Mutating an antibody Fv against a J domain-containing protein

The binder covers a mostly helical surface of a J domain-containing protein from the TACK group. Acidic and basic side chains there are mixed with leucines, methionines and prolines, around a short loop that carries a histidine.

Target sequence: MVVHMSIKPIVTREDSLKERALQILNLRYLIEQDIKAAYRRRILEYHPDKHPEDEGNPNKLEEYKNKMMAINEAHELLLDLLQNIKIDRSKYSLLENTGMVQSLLPQNVKPAPLEKTEMELWKERYRDMI

Starting heavy and light variable domains: VH: EVQLVESGGGLVQPGGSLRLSCAASGFDIKYYSMHWVRQAPGKGLEWVGWIKPKTGSTDYADSVKGRFTISADTSKNTAYLQMNSLRAEDTAVYYCARYYGPIDYWGQGTLVTVSS VL: DIQMTQSPSSLSASVGDRVTITCRASQDVRLKLAWYQQKPGKAPKLLIYSADILRSGVPSRFSGSGSGTDFTLTISSLQPEDFATYYCQQYRNNPLTFGQGTKVEIK

Here is the predicted structure of the unmutated complex.
């Protein structure tokens, strides 16, 4: 039996945060006008101006606030990348929160995994060969 | 309905103190930032500062730092602006405002006049 | 601090005119730009947030555009109730800062 070792580029934490930001904004590429349009669209989903029915529901308002903060982190990250600004990971803690990111995605879309070691990638590949 | 009602404005001498109140109704201030903005007669709008009532975090414009203090009492759904060492240039209508990126509701304002 | 500069400081216009007001930020404010309307003796009212999102209940003759440092408020067909002073505000960084205002007067 020949075991195939796949060599893939190392996925950095920054690469994973970029992909999560793209997922949150439903984008495939770093195109400035698309990032701006997507940010505006996602803000409308959670801004209390567009949700008067939830004004008396503190749990909903807190949920929406946290989602808007994550959308803002996604927007700032992608614009920093377009401007070649070095990513300060401490500014993007909500993008590292897998549950938060999942809450902003369609249920059939999984958040980009955070960085994996080569051993972890190897284990995943061989899991399917049994 | 969202309402913000300021009170406590009036005439005060330079060097004096005054405390403004902002009573909120129709929402819980705990889940927002509460801002103070002032407008001198015939002039534009100037941001004074904010509080996040849930955490007690505050920030201030340089023109008022060290003289003004913003506080909140979430049990009374009320924000406060304590103004000390008042100067003539502090004469303005003071607005309380709710912030949810950006300010979306304003009170009617209360006039503070600092005059000898 | 981010300085906001509005142009013009005032203008005279007639009912039905198209009015354009500009706002320039001294630094990149992304999309964190709001427009307010203020009538004499009244508090400001939010018209537009995130540069071009119209607040619920604001008439569709109002529109915003721009990003970064250059922003525009447009009133497509001026109505009698639109004579007021208009302010832009950035809310990306503390201190939050306003433009000096643009007074729209009846001609």
């Amino acid at each position: 039996m020949v075991v195939h070792m796949s060599i893939k580029p190392i996925v950095t934490r920054e690469d994973s945060l970029k992909e999560r930001a793209l997922q949150i904004l439903n984008l495939r590429y770093l195109i400035e006008q698309d990032i701006k349009a997507a940010y505006r669209r996602r803000i409308l989903e959670y801004h209390p101006d567009k949700h008067p029915e939830d004004e008396g529901n503190p749990n909903k308002l807190e949920e929406y606030k946290n989602k808007m903060m994550a959308i803002n982190e996604a927007h700032e990250l992608l614009l920093d990348l377009l401007q070649n600004i070095k990513i300060d990971r401490s500014k993007y803690s909500l993008l590292e929160n897998t549950g938060m990111v999942q809450s902003l995605l369609p249920q059939n879309v999984k958040p980009a995994p955070l960085e994996k070691t080569e051993m972890e990638l190897w284990k995943e590949r061989y899991r399917d060969m049994i | 309905e969202v309402q913000l009602v300021e009170s406590g404005g009036g005439l005060v001498q330079p060097g004096g103190s005054l405390r403004l109140s902002c009573a909120a109704s129709g929402f819980d201030i705990k889940y927002y930032s509460m801002h103070w903005v002032r407008q001198a007669p015939g002039k534009g709008l100037e941001w004074v500062g904010w509080i996040k009532p849930k955490t007690g975090s505050t920030d201030y414009a340089d023109s008022v730092k060290g003289r003004f203090t913003i506080s909140a009492d979430t049990s009374k759904n009320t924000a406060y602006l304590q103004m000390n060492s008042l100067r003539a240039e502090d004469t303005a209508v003071y607005y309380c405002a709710r912030y949810y990126g950006p300010i979306d509701y304003w009170g009617q304002g209360t006039l503070v006049t600092v005059s000898s | 601090d981010i300085q906001m500069t509005q142009s013009p400081s005032s203008l005279s216009a007639s009912v039905g005119d198209r009015v354009t007001i500009t706002c320039r930020a001294s630094q990149d404010v992304r999309l964190k730009l709001a427009w307010y309307q203020q009538k004499p003796g009244k508090a400001p009212k939010l018209l537009i947030y995130s540069a071009d999102i119209l607040r619920s209940g604001v008439p569709s003759r109002f529109s915003g555009s721009g990003s970064g440092t250059d922003f525009t408020l447009t009133i497509s067909s001026l109505q009698p109730e639109d004579f007021a002073t208009y302010y832009c505000q950035q809310y990306r960084n503390n201190p939050l800062t306003f433009g000096q205002g643009t007074k729209v007067e009846i001609k």

Nothing here has been made or assayed, so all structures and binding effects are predictions. Each candidate is built from and compared with the parent, the best design so far. Binder residues are marked heavy or light, and unmarked residues are the target's. Numbering runs sequentially along each chain.

1. Light Y49→L + light S56→P. The framework tyrosine lies against H47 and D49 and hydrogen-bonds to D49, while the CDR-L2 serine hydrogen-bonds to D49 and K50. The pair is strongly disfavored by the calculation, which finds no reliable binding mode. Both hydroxyls and a backbone NH are gone, probably leaving D49 short of partners, but neither mutation can be singled out.

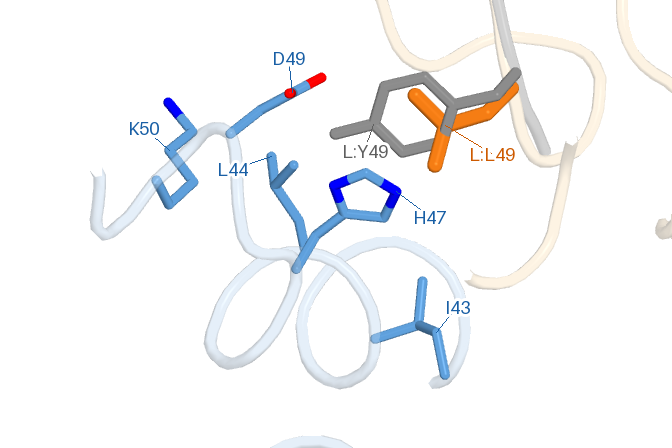
Light Y49→L near target H47, D49 and K50, with the old side chain gray, the new one orange and target residues blue. Each close-up shows one of several predicted models, with close polar atoms joined by dashes; a bond that most other predictions lack is treated as absent in the text.

2. Light R30→L. This CDR-L1 arginine forms salt bridges with E76 and D80, rests on L79 and hydrogen-bonds to Q83. Leucine is predicted to destabilize the complex severely, and the Fv cannot be placed with confidence. It might suit L79, but it offers the acidic patch no charge.

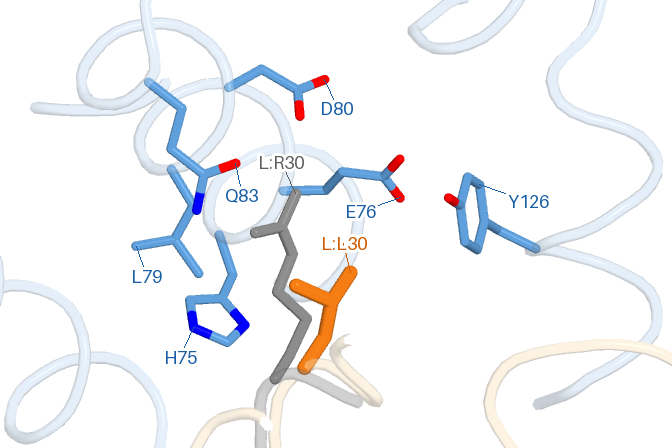
Light R30→L beside target E76, L79, D80 and Q83.

3. Heavy Y31→S. The tyrosine, in CDR-H1, leans on P58. The calculation is essentially indifferent, and the parent stays. Serine touches L61 instead, so the ring appears dispensable.

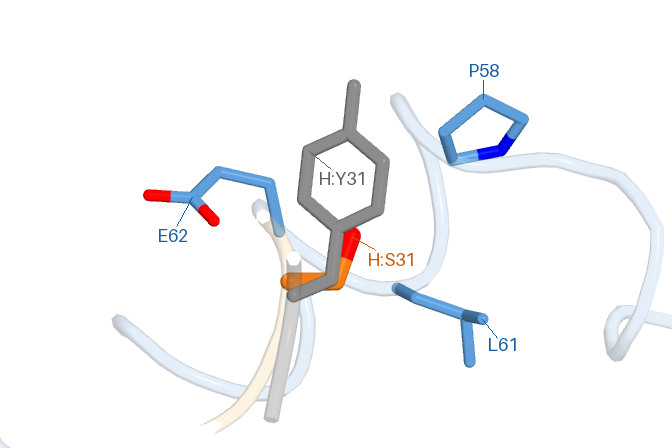
Heavy Y31→S with target P58, L61 and E62.

4. Heavy Y100→H. This CDR-H3 tyrosine nestles against P48, K65 and M68 and hydrogen-bonds to the backbone of L61 and K65. The mutation is heavily disfavored by the calculation, and no dependable pose emerges. Histidine likely lacks the reach to fill the site and meet that backbone.

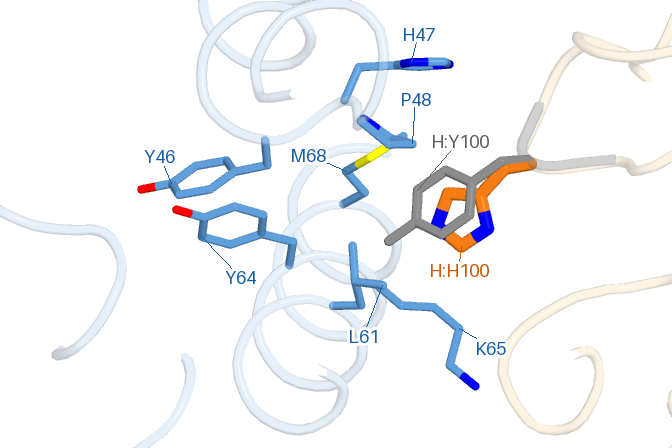
Heavy Y100→H overlaid on the parent's pose, among target P48, L61, K65 and M68.

5. Light R30→L + light L31→F. The arginine engages E76, L79, D80 and Q83, and the leucine sits against K36, Y39 and H75. Together the mutations are predicted to destabilize the complex greatly, leaving its geometry uncertain. Light R30→L does as much alone, so this says little about phenylalanine.

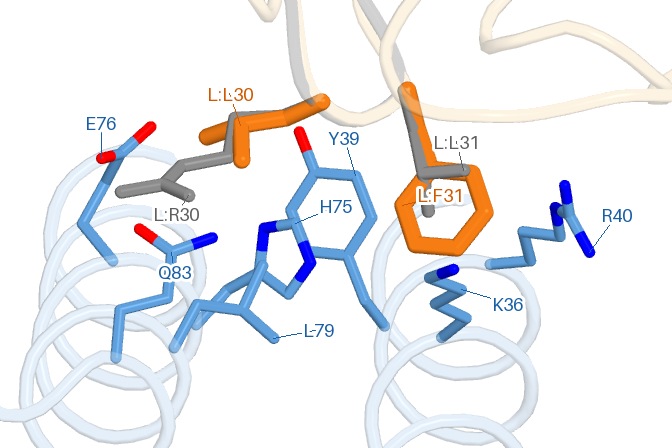
Light R30→L + light L31→F overlaid on the parent's pose, near target K36, Y39, H75 and E76.

6. Light Y49→H. The tyrosine covers H47 and D49 and hydrogen-bonds to the latter. The calculation strongly disfavors histidine and settles on no convincing arrangement. A shorter ring probably cannot both pack here and reach the carboxylate, a demand that leucine in candidate 1 would not meet either.

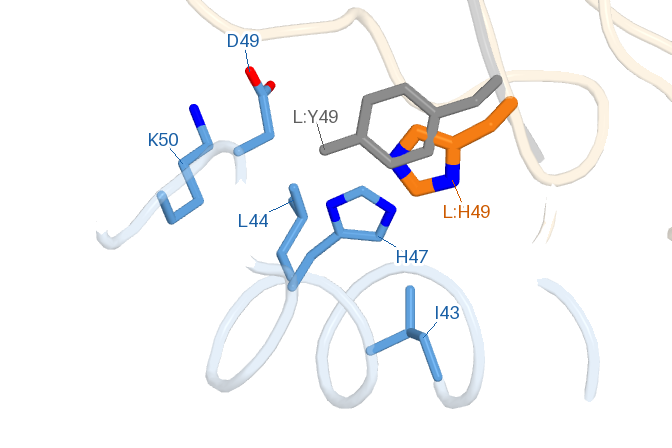
Light Y49→H next to target H47 and D49.

7. Light D28→Y. The CDR-L1 aspartate hydrogen-bonds to Q83. A large destabilization is predicted, with no trustworthy model of the complex. That contact hardly explains so much, although the bulky ring or the lost charge might disturb the loop carrying light R30.

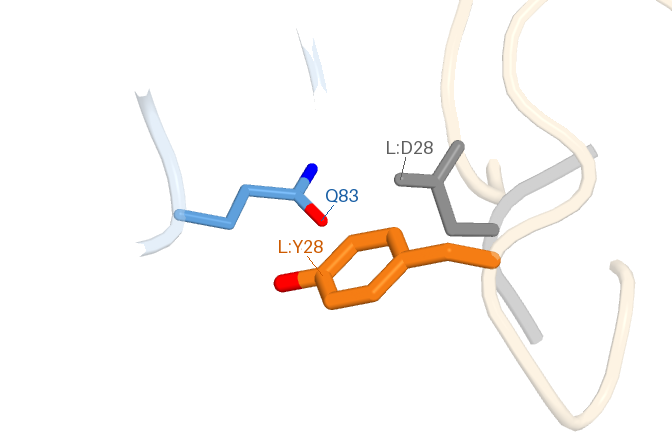
Light D28→Y facing target Q83.

8. Light D52→S. This CDR-L2 aspartate forms a salt bridge with R40. Serine is sharply disfavored by the calculation, and the binding orientation is unresolved. A short, neutral side chain presumably cannot satisfy this basic patch.

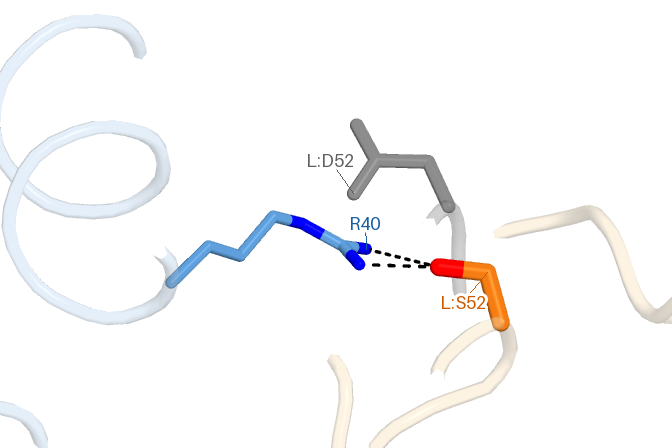
Light D52→S opposite target R40.

9. Heavy Y31→I. The parent's tyrosine rests on P58. Isoleucine is predicted to stabilize the complex substantially, and this candidate becomes the parent. It packs against both P58 and L61, and its backbone hydrogen-bonds to K65. Heavy Y100 gains contact with H47, while heavy Y32 leaves L61. A compact, branched hydrophobe seems to span a patch that tyrosine and serine each cover only in part.

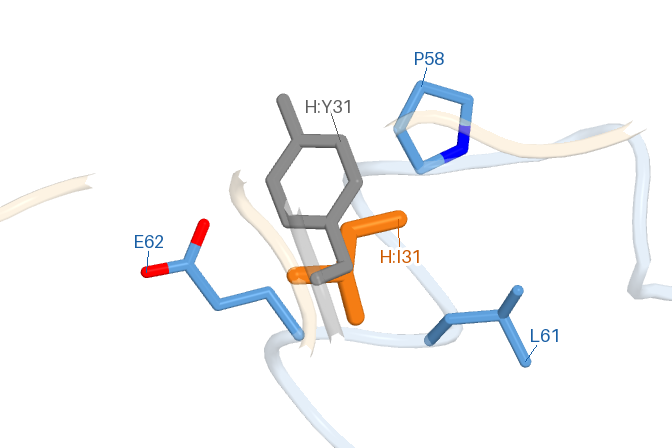
Heavy Y31→I with target P58, L61 and E62.

10. Heavy Y100→K. The tyrosine now contacts H47, P48, K65 and M68, and still bonds to the backbone of L61 and K65. Lysine is strongly disfavored by the calculation, which yields no credible pose. It likely replaces the ring's packing poorly, and it would bring positive charge close to K65.

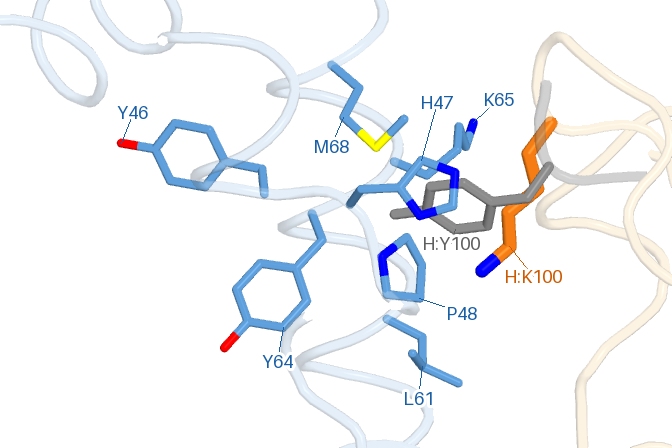
Heavy Y100→K among target H47, P48, L61, K65 and M68.

11. Heavy G101→F. The CDR-H3 glycine contributes only a backbone hydrogen bond to H47. The calculation favors the mutation, which is carried into the new parent. Phenylalanine keeps that bond and lies against M68 and M69, whose flexible, nonpolar side chains suit an aromatic ring. The heavy Y100 backbone also bonds to H47, and light K32 to N72, although heavy R98 loses its salt bridge with E55. The added packing probably outweighs that loss.

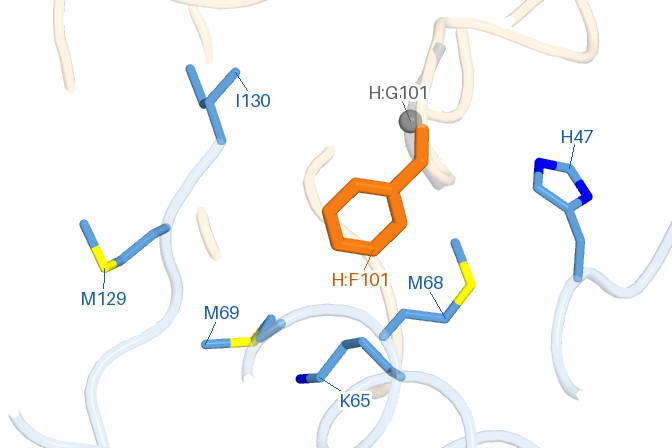
Heavy G101→F by target H47, K65, M68 and M69.

12. Heavy W50→R. This CDR-H2 tryptophan has no persistent contact with the target. Predicted stability is about unchanged, and the parent is retained. Arginine finds no lasting partner either, consistent with a position outside the interface.

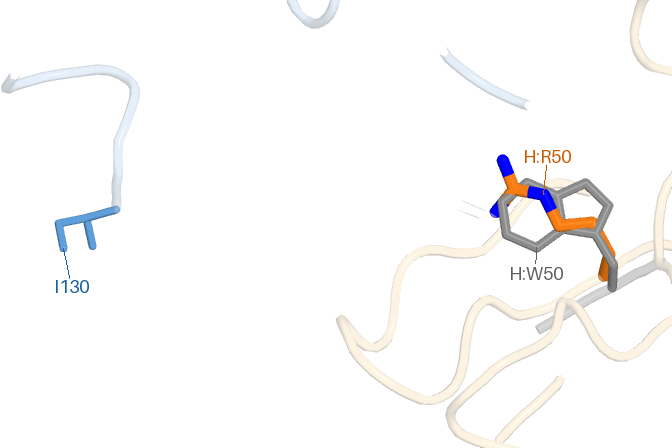
Heavy W50→R with target I130.

13. Heavy Y99→K. The tyrosine, in CDR-H3, does not consistently touch the target. The mutation is predicted to destabilize the complex and is dropped. Lysine makes no stable contact itself. Heavy F101 gains packing on N72, but both it and heavy Y100 lose their backbone bonds to H47, suggesting that the tyrosine supports the loop's shape.

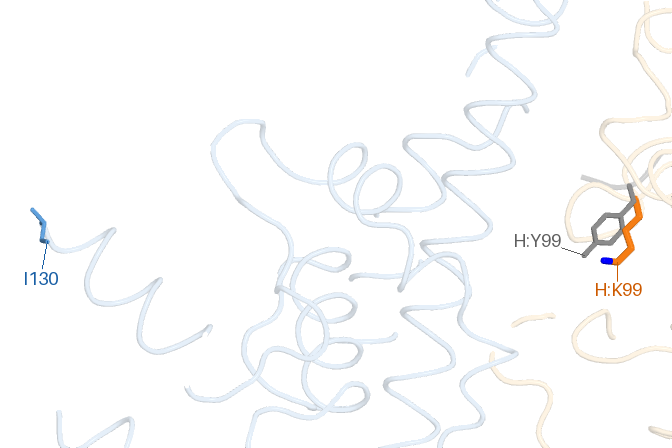
Heavy Y99→K with target I130.

14. Heavy W50→V + light K32→R. The tryptophan has no regular target partner, while the CDR-L1 lysine hydrogen-bonds to N72 and H75 and forms a salt bridge with E76. The pair is favored by the calculation, and both mutations enter the parent. Valine remains out of contact. Arginine keeps the links to H75 and E76, packs against N72 and bonds to its backbone, and adds a hydrogen bond to Y39. The backbone of light G66 also reaches K36. The broad guanidinium group plausibly suits this polar cluster, but neither mutation is tried alone, so the credit cannot be divided.

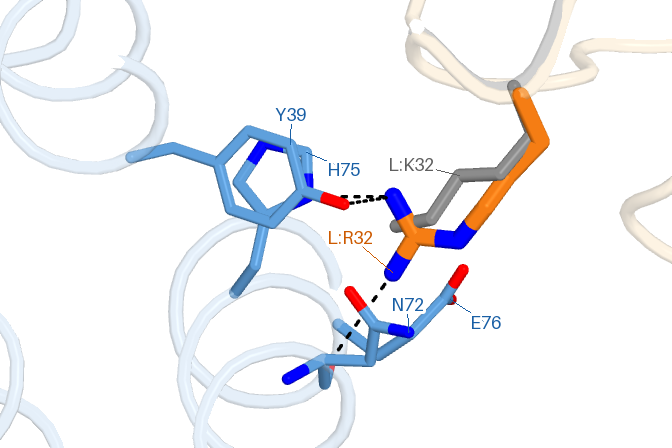
Light K32→R amid target Y39, N72, H75 and E76.

15. Heavy Y100→N + light L31→F. The tyrosine packs against P48 and K65 and bonds to the backbone of L61 and K65, while its own backbone bonds to H47. The leucine contacts K36, Y39 and H75. This combination is predicted to destabilize the complex markedly. The Fv shifts, asparagine keeps only H47 and P48, and phenylalanine loses Y39. Light R32 no longer packs on N72, and light G66 releases K36. The result fits the earlier tyrosine replacements, though phenylalanine may contribute.

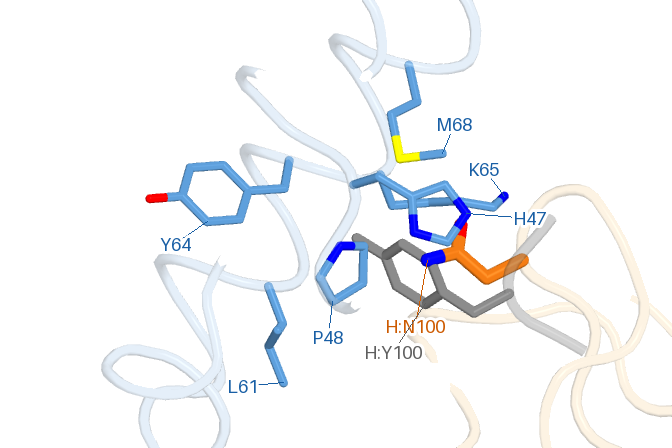
Heavy Y100→N near target H47, P48, L61 and K65.

16. Light I53→N + light L54→E. In CDR-L2, the isoleucine lies on R40 and L44, and the leucine's backbone hydrogen-bonds to K50. The calculation strongly disfavors the pair. Asparagine retains only L44, and glutamate loses the K50 bond and merely grazes D49. Light L31, light R32 and light Y49 gain some packing, but the links from heavy Y100 to H47, light L31 to H75 and light R32 to Y39 disappear. Lost nonpolar surface, an acid near D49, or both may be responsible.

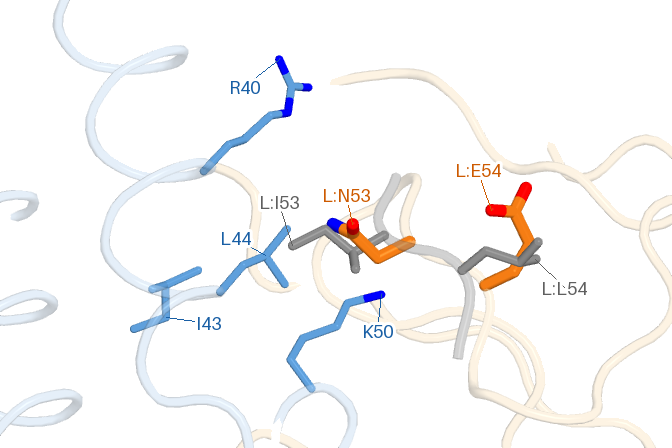
Light I53→N + light L54→E alongside target R40, L44 and K50.

The best design overall is candidate 14, which carries heavy Y31→I + heavy W50→V + heavy G101→F + light K32→R. The calculation strongly favors it over the starting Fv and models its interface with confidence.

Final sequence: VH: EVQLVESGGGLVQPGGSLRLSCAASGFDIKIYSMHWVRQAPGKGLEWVGVIKPKTGSTDYADSVKGRFTISADTSKNTAYLQMNSLRAEDTAVYYCARYYFPIDYWGQGTLVTVSS VL: DIQMTQSPSSLSASVGDRVTITCRASQDVRLRLAWYQQKPGKAPKLLIYSADILRSGVPSRFSGSGSGTDFTLTISSLQPEDFATYYCQQYRNNPLTFGQGTKVEIK

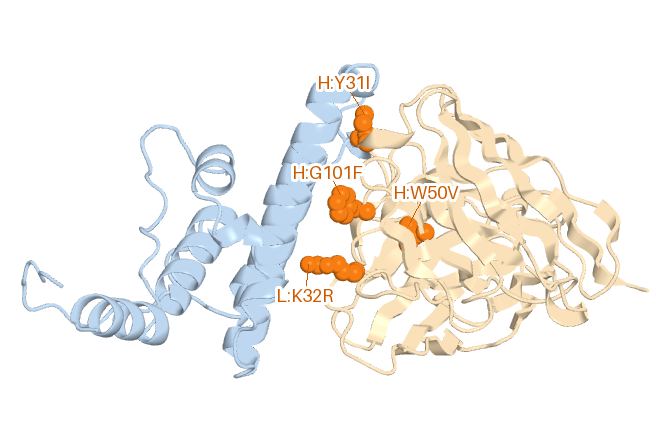
The final complex, with the target pale blue, the binder pale orange and side chains that differ from the start as orange spheres.

On the heavy chain, the predictions favor a branched hydrophobe at position 31 over P58 and L61, and an aromatic ring at 101 against M68 and M69. They favor keeping heavy Y100, which combines packing with hydrogen bonds to the target backbone, and heavy Y99, which seems to brace it. Heavy position 50 appears permissive.

On the light chain, the predictions favor matching the target's charges, with arginine at position 30 for E76 and D80 and aspartate at 52 for K36 and R40. Light Y49 against H47 and D49, and light D28 by Q83, are also worth keeping. Support for light L31, R32, I53, L54 and S56 is less direct, since those positions change only in pairs. By these calculations, the mutations to avoid are those that neutralize the salt bridges of light R30 or light D52, put a bulky ring at light position 28, or trade heavy Y99, heavy Y100 or light Y49 for a smaller or charged side chain.